# Fitting a nanobody to a bacterial S1 motif protein

The surface this nanobody covers combines strands, short helices and loops, with charged side chains scattered among greasy ones. It belongs to a bacterial S1 motif domain-containing protein.

Target: MKIRRRADQKVDAVVIKYNKHGALASIEEGVAGLVHISEFASEEDLHAKLELGKVYPFVITFFEPKERRMTLKPAA

Starting nanobody: QVQLQESGGGLVQAGGSLRLSCAASGISVSYNRVAWYRQTPGKQRERIAIILGFDRTEYVDSVKGRFTISRDDAKNTMYLQMNSLIPEDTAVYYCNLLRLTLFSSEDFWGRGTQVTVSS

Predicted complex (target, then binder):
């Protein structure tokens, strides 16, 4: 899988699950990133603002190609 | 070599206004969580303003309607506009950046700037 761009890239992603660190959002098949819980006031806020199965805009804020790991920040 | 430098503090009469600035280097204000805290002697540092995801702002009740947090991504600087100041706002004000990585977070703090509001 290729990452066409790096940090600062704007992407649309679908929220696929929650975990203890925040929410996972899928950019495409096999490519997902973490939206940190710290972007929200609470777990309730996270669930209200990022609904499972829905698409939202994000910015890639960190990408580690070797580990295929990234973080996403909700875009305004 | 992350550095945060507050400026804009000082002495002001009640009812006055101040604008605090926090210039960041080595870390992005746009990619990370930004907040302002304040501390009075004998009390714990209190978070008074924060920018959350989707650029939403939240404030503690004691400053709502009087203080506004903002940032300028091009200058890599965050601000706190403080209006209608009262003596109870006297404190050391700190800017805060929370660097978020996949499995951890790291706080960065400025040195603080004193705000003194006289009656």
């Amino acid at each position: 899988m290729k990452i066409r761009r790096r940090a600062d890239q704007k992407v649309d992603a679908v929220v696929i699950k929650y975990n203890k660190h925040g929410a996972l959002a899928s950019i495409e098949e096999g490519v997902a990133g973490l939206v940190h819980i710290s972007e929200f006031a609470s777990e309730e806020d996270l669930h209200a603002k990022l609904e499972l199965g829905k698409v939202y805009p994000f910015v890639i804020t960190f990408f580690e190609p070797k580990e295929r790991r990234m973080t996403l920040k909700p875009a305004a | 070599q992350v550095q945060l430098q507050e400026s804009g503090g000082g002495l002001v009469q009640a009812g006055g206004s101040l604008r605090l600035s926090c210039a960041a280097s080595g870390i992005s204000v746009s990619y990370n969580r930004v907040a302002w805290y304040r501390q009075t002697p004998g009390k714990q540092r209190e978070r008074i303003a924060i920018i959350l995801g989707f650029d939403r702002t939240e404030y503690v009740d004691s400053v709502k309607g009087r203080f506004t947090i903002s940032r300028d991504d091009a200058k890599n600087t965050m601000y706190l506009q403080m209006n209608s100041l009262i003596p109870e706002d006297t404190a050391v004000y700190y800017c805060n950046l929370l660097r978020l990585t996949l499995f951890s977070s790291e706080d960065f703090w400025g040195r603080g700037t004193q705000v003194t509001v006289s009656s």

Every structure and change in binding here is a model's prediction rather than an observation. Residues are numbered sequentially along each chain, not by an antibody scheme, and CDR1 to CDR3 are the nanobody's binding loops. Each variant mutates the working design, the best nanobody so far, and replaces it only by outranking it.

## 1. Position 100

Problem: What does serine in place of Leu100 do in CDR3?

Solution: The two are about level by the score, so leucine stays. Leucine packs against the target's His36, Ser38 and Glu39. Serine keeps His36 and hydrogen-bonds to Ser38, perhaps offsetting the lost packing.

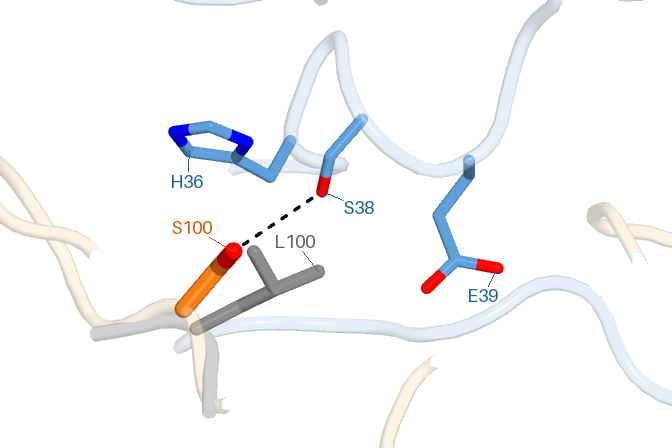
Serine in place of Leu100 near target His36, Ser38 and Glu39, with the old side chain gray, the new orange and target residues blue. The close-ups each come from a single predicted structure, whose polar contacts are dashed; some don't hold up in repeat predictions, and the text doesn't count them.

## 2. Positions 32 and 98

Problem: How about lysine in place of Asn32 in CDR1, with aspartate in place of Leu98 in CDR3?

Solution: Predicted binding is far worse. The originals only graze the target's Lys73 and Ser38, respectively, and the variant has no reliable pose. Lysine might repel Lys73, but either mutation could be responsible.

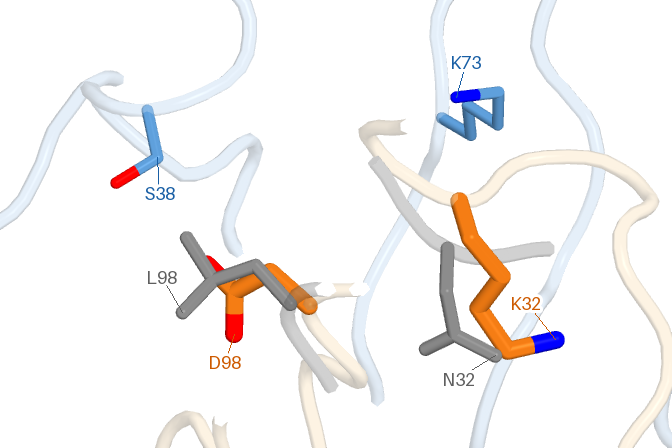
Lys32 and Asp98 laid onto the earlier pose, with target Ser38 and Lys73.

## 3. Position 55

Problem: What follows from tyrosine in place of Asp55 in CDR2?

Solution: The variant is far inferior by the score and cannot be placed confidently. Aspartate packs only on the target's Ala76, which does little to explain the drop.

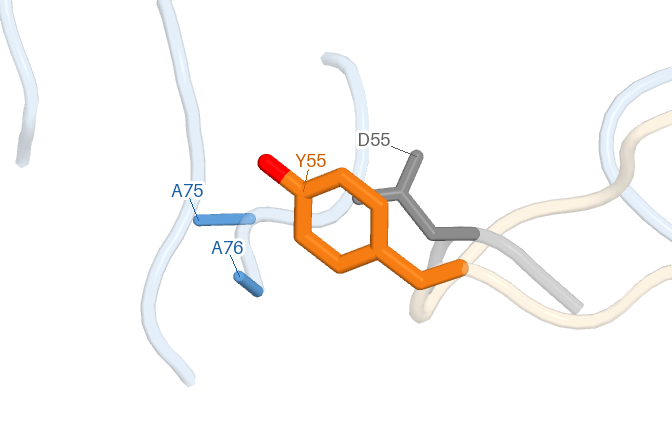
Tyrosine in place of Asp55, near target Ala75 and Ala76.

## 4. Position 53

Problem: How does CDR2 respond to leucine in place of Gly53?

Solution: Expected affinity falls sharply. Glycine forms a backbone-to-backbone hydrogen bond with the target's Glu39, and leucine yields no dependable pose. Such a close approach may leave no room for a side chain.

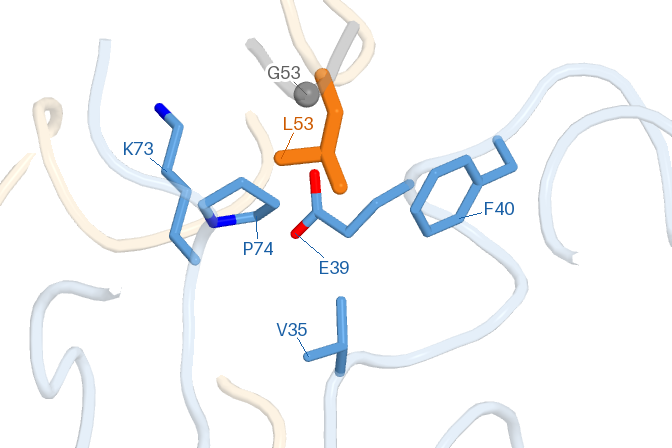
Leucine in place of Gly53, with target Glu39, Phe40 and Pro74.

## 5. Positions 31 and 102

Problem: What about phenylalanine in place of Tyr31 in CDR1, plus arginine in place of Leu102 in CDR3?

Solution: The pair is predicted to bind much worse, with no trustworthy pose. Tyrosine hydrogen-bonds to the target's Asp8, while leucine packs on target Phe62, Arg69, Met70 and Thr71. Removing the hydroxyl and putting positive charge beside Arg69 are both possible causes.

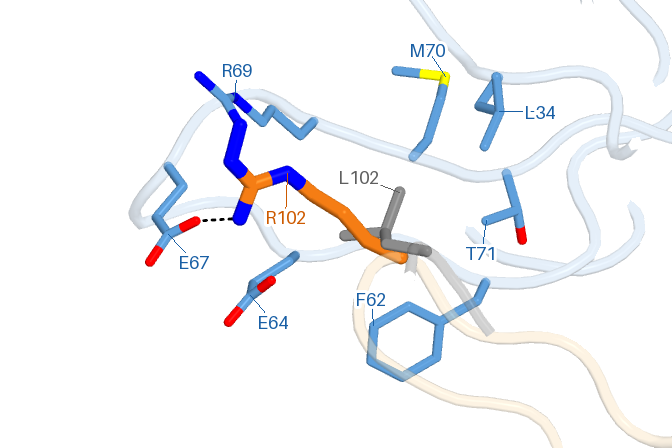
Arginine in place of Leu102, near target Phe62, Arg69, Met70 and Thr71.

## 6. Position 31

Problem: What is the effect of threonine in place of Tyr31?

Solution: It is expected to reduce affinity greatly, and the pose becomes uncertain. Besides its hydrogen bonds, tyrosine packs against the target's Asp8 and Thr61. Threonine may be too short to cover them.

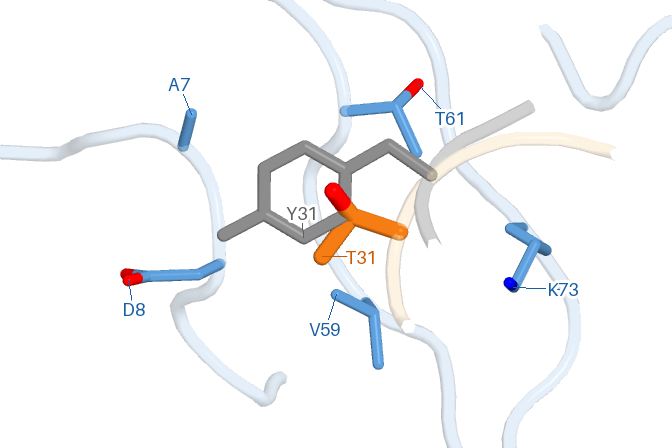
Threonine in place of Tyr31, near target Asp8 and Thr61.

## 7. Position 55

Problem: How does glycine in place of Asp55 fare?

Solution: It is far inferior by the score, with no clear pose. Aspartate's contact with target Ala76 hardly explains why both larger and smaller residues do badly. It may help shape CDR2.

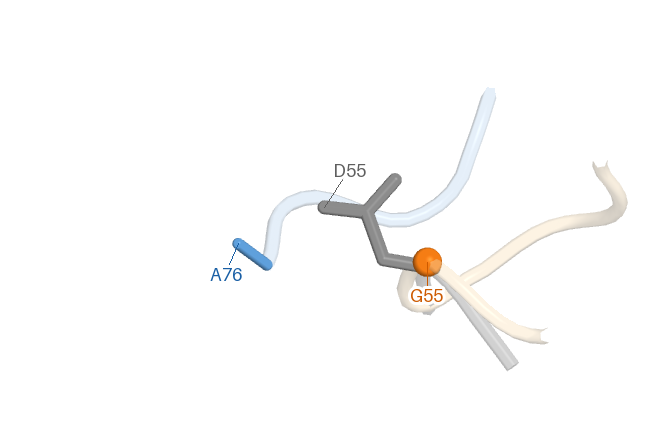
Glycine in place of Asp55, beside target Ala76.

## 8. Positions 54 and 103

Problem: What happens with valine in place of Phe54 in CDR2 and aspartate in place of Phe103 in CDR3?

Solution: Predicted binding worsens greatly, and no convincing pose emerges. Phe54 rests on the target's Leu50, Pro74 and Ala75, and Phe103 on target Arg69. Losing either ring's broad packing surface could be costly.

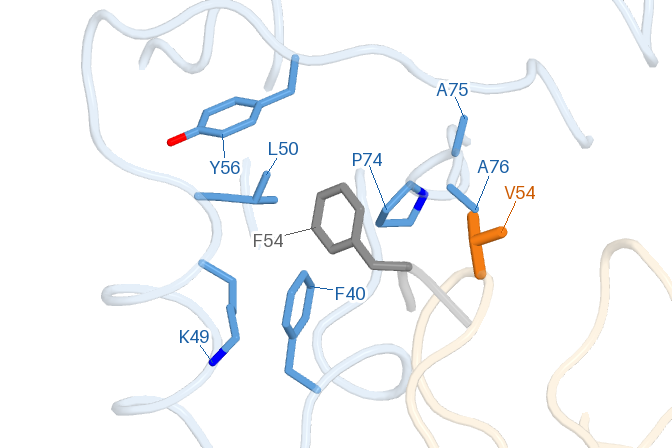
Valine in place of Phe54 laid onto the earlier pose, with target Leu50, Pro74 and Ala75.

## 9. Position 53

Problem: And phenylalanine in place of Gly53?

Solution: This is predicted to bind far worse, without a reliable pose. A ring probably crowds the spot where glycine's backbone meets the target's Glu39.

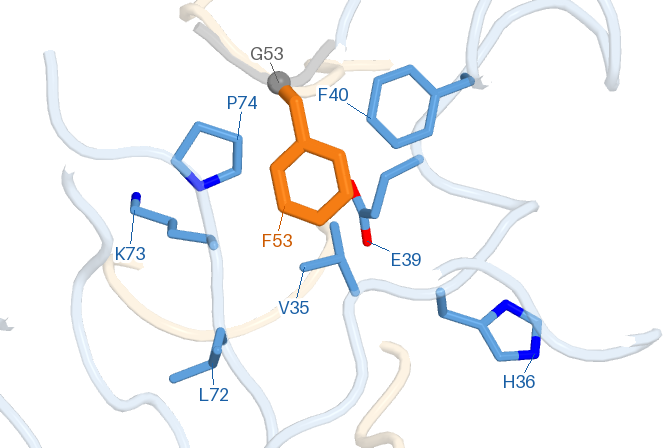
Phenylalanine in place of Gly53, among target Glu39, Phe40 and Pro74.

## 10. Positions 32 and 102

Problem: What comes of serine in place of Asn32 with phenylalanine in place of Leu102?

Solution: The pair is superior by the score and becomes the working design. Serine, like asparagine, only brushes the target's Lys73. Phenylalanine keeps target Arg69 and Thr71 but trades Phe62 and Met70 for Leu34. Its flat ring may suit that patch, though neither mutation can be credited alone.

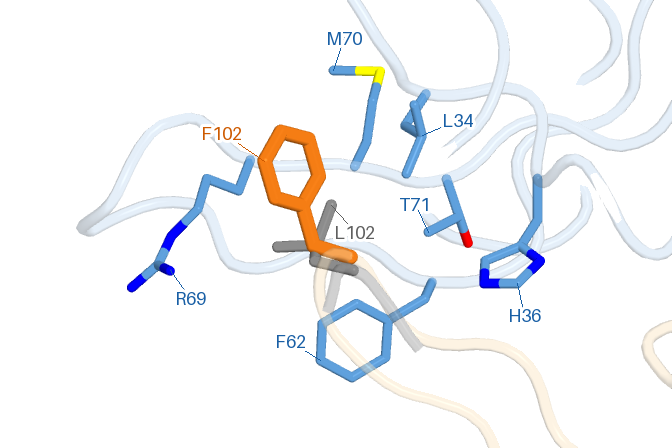
Phenylalanine in place of Leu102, with target Leu34, Phe62, Arg69 and Thr71.

## 11. Positions 30 and 54

Problem: How about asparagine in place of Ser30 in CDR1, with isoleucine in place of Phe54?

Solution: Expected affinity drops steeply, and the pose is unresolved. Ser30 only skims the target's Lys73, whereas Phe54 packs on target Leu50 and Pro74. The missing ring is the likelier cause, but it is not isolated.

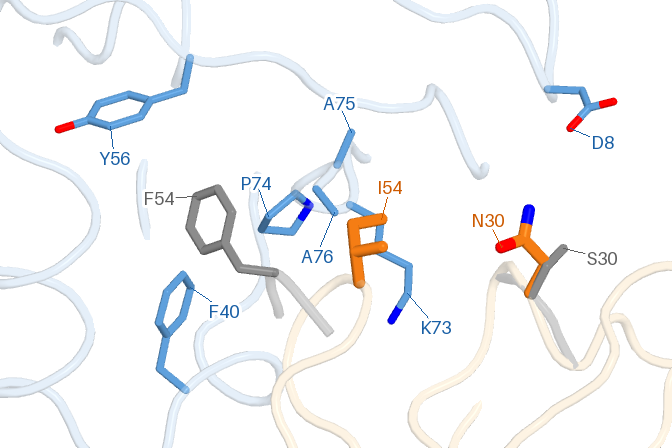
Asn30 and Ile54 laid onto the earlier pose, near target Lys73 and Pro74.

## 12. Position 53

Problem: What does aspartate in place of Gly53 do?

Solution: It is far inferior by the score and has no credible pose. With greasy, aromatic and acidic replacements all faring badly, the backbone bond to target Glu39 seems to need glycine's small size or flexibility.

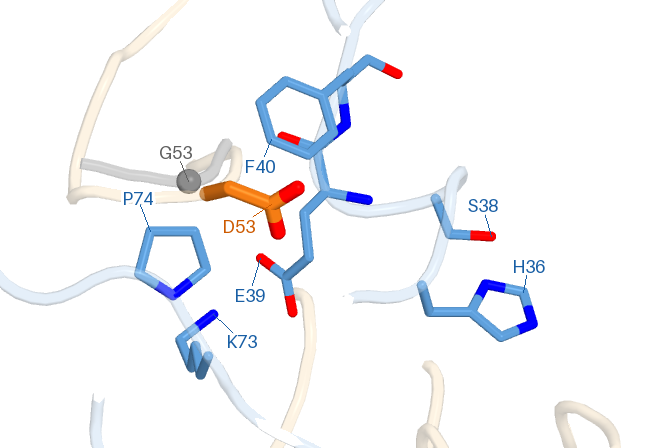
Aspartate in place of Gly53 laid onto the earlier pose, near target Ser38, Glu39 and Phe40.

## 13. Position 31

Problem: How does leucine in place of Tyr31 compare?

Solution: It is expected to enhance affinity and joins the working design. Leucine gives up the hydrogen bonds to target Asp8 but still packs on Asp8 and Thr61. Hydrogen bonds appear from the nanobody's Ser30, Gly53 and Phe54 to the target's Lys73, Glu39 and Pro74, respectively, while Leu100 leaves target Ser38 and Glu39. Leucine may supply enough bulk while letting the loops settle.

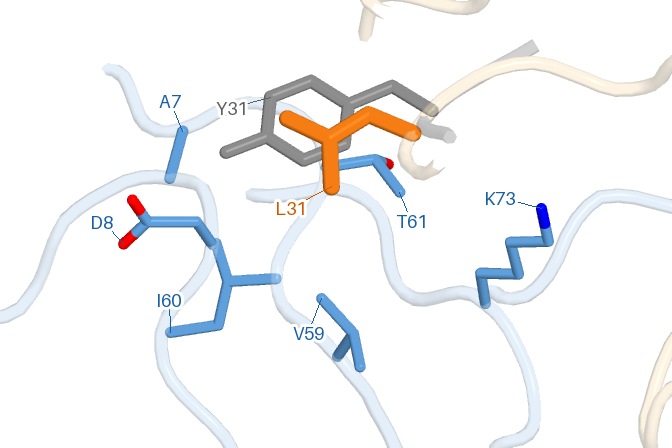
Leucine in place of Tyr31, near target Asp8, Thr61 and Lys73.

## 14. Position 102

Problem: What changes with valine in place of Phe102?

Solution: Predicted binding is about the same, so phenylalanine remains. Valine keeps the target's Arg69 and exchanges Leu34 and Thr71 for Phe62. This patch apparently accepts different hydrophobic shapes.

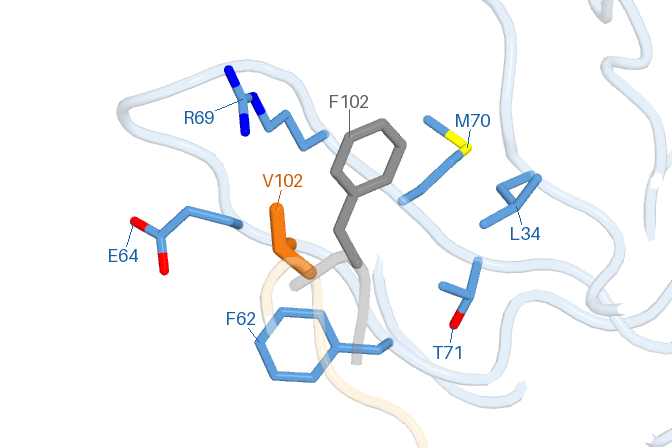
Valine in place of Phe102, with target Leu34, Phe62, Arg69 and Thr71.

## 15. Positions 31 and 56

Problem: What about phenylalanine in place of Leu31, plus isoleucine in place of Arg56 in CDR2?

Solution: The variant is predicted to bind much worse and cannot be positioned reliably. Arginine forms a salt bridge with the target's Asp45 and a hydrogen bond to its Glu39 backbone, both impossible for isoleucine's side chain. Phenylalanine might also disturb leucine's fit against target Asp8 and Thr61, so the cause stays open.

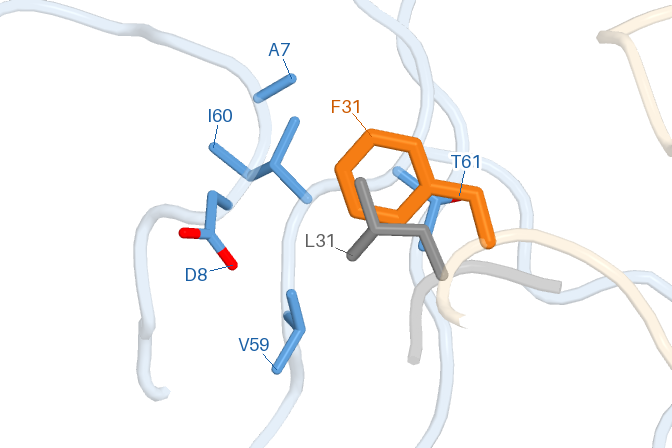
Phenylalanine in place of Leu31, near target Asp8 and Thr61.

## 16. Position 100

Problem: What results from valine in place of Leu100?

Solution: Valine is superior by the score and is carried forward. Both residues pack on the target's His36, so the contacts do not explain the gain.

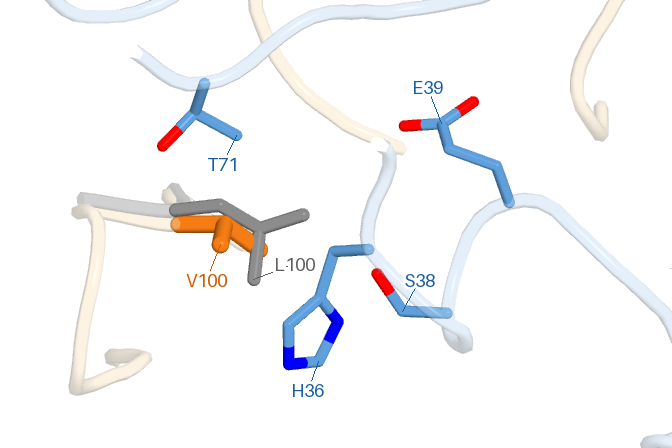
Valine in place of Leu100, near target His36, Ser38 and Glu39.

## 17. Position 52

Problem: How does arginine in place of Leu52 fare in CDR2?

Solution: It is expected to reduce affinity sharply. Leucine packs on the target's Glu39, Phe40 and Ala41. Arginine loses Ala41 but hydrogen-bonds to the target backbone at Ser38 and Phe40. Meanwhile the nanobody's Phe54 loses its bond to target Pro74 and its packing on target Tyr56 and Ala75. That disruption may outweigh the new contacts.

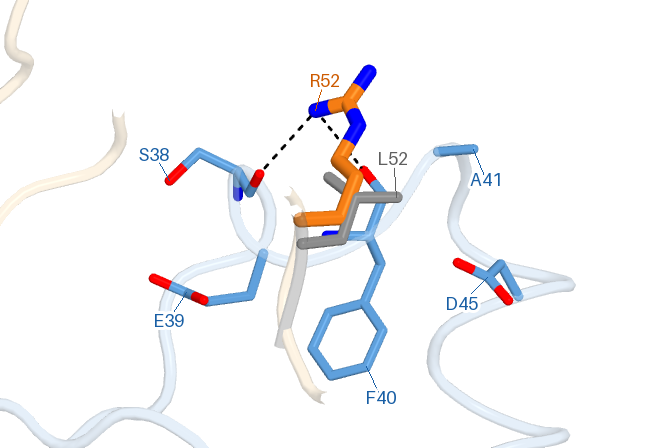
Arginine in place of Leu52, with target Ser38, Glu39, Phe40 and Ala41.

## 18. Position 31

Problem: What does tyrosine in place of Leu31 do now?

Solution: It is predicted to bind worse, so leucine stays. Tyrosine hydrogen-bonds to the target's Asp8 backbone and adds packing on target Val59. However, Ser30's bond to target Lys73 and one of Gly53's bonds to target Glu39 disappear, suggesting that the ring unsettles contacts elsewhere.

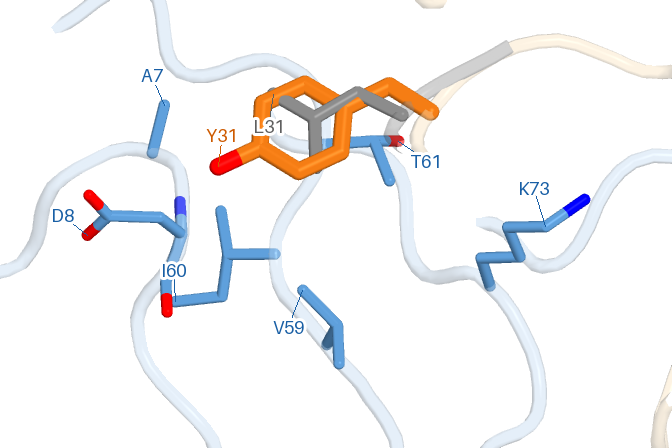
Tyrosine in place of Leu31, near target Asp8, Val59 and Thr61.

## What the predictions favor

The best design is variant 16, carrying Leu31, Ser32, Val100 and Phe102. It is predicted to bind far better than the start, and its interface is modelled with confidence.

Final nanobody: QVQLQESGGGLVQAGGSLRLSCAASGISVSLSRVAWYRQTPGKQRERIAIILGFDRTEYVDSVKGRFTISRDDAKNTMYLQMNSLIPEDTAVYYCNLLRVTFFSSEDFWGRGTQVTVSS

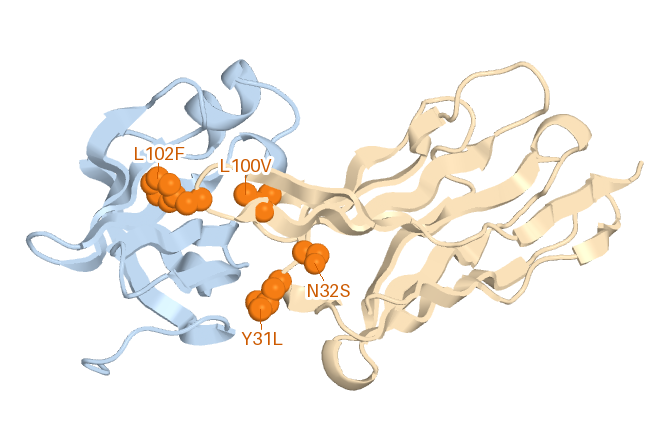
The final complex, with the target pale blue, the nanobody pale orange and the changed side chains as orange spheres.

The predictions favor leaving CDR2 intact. Hydrophobic Leu52 covers the target's Glu39 to Ala41, Gly53 bonds to Glu39, and Asp55 resists replacement for unclear reasons. Aromatic Phe54 against target Leu50 and Pro74, and positive Arg56 against target Asp45, also look worth keeping, though both were changed only in pairs.

In CDR1, the model prefers medium-sized, greasy Leu31 against the target's Asp8 and Thr61, flanked by serines whose backbones bond to target Lys73. In CDR3, it favors compact Val100 on target His36 and hydrophobic side chains at 102 and 103 against target Arg69.

Avoid side chains at 53, arginine at 52, threonine or tyrosine at 31, and tyrosine or glycine at 55. Be wary of new charges too, since every variant that introduces one is predicted to bind far worse.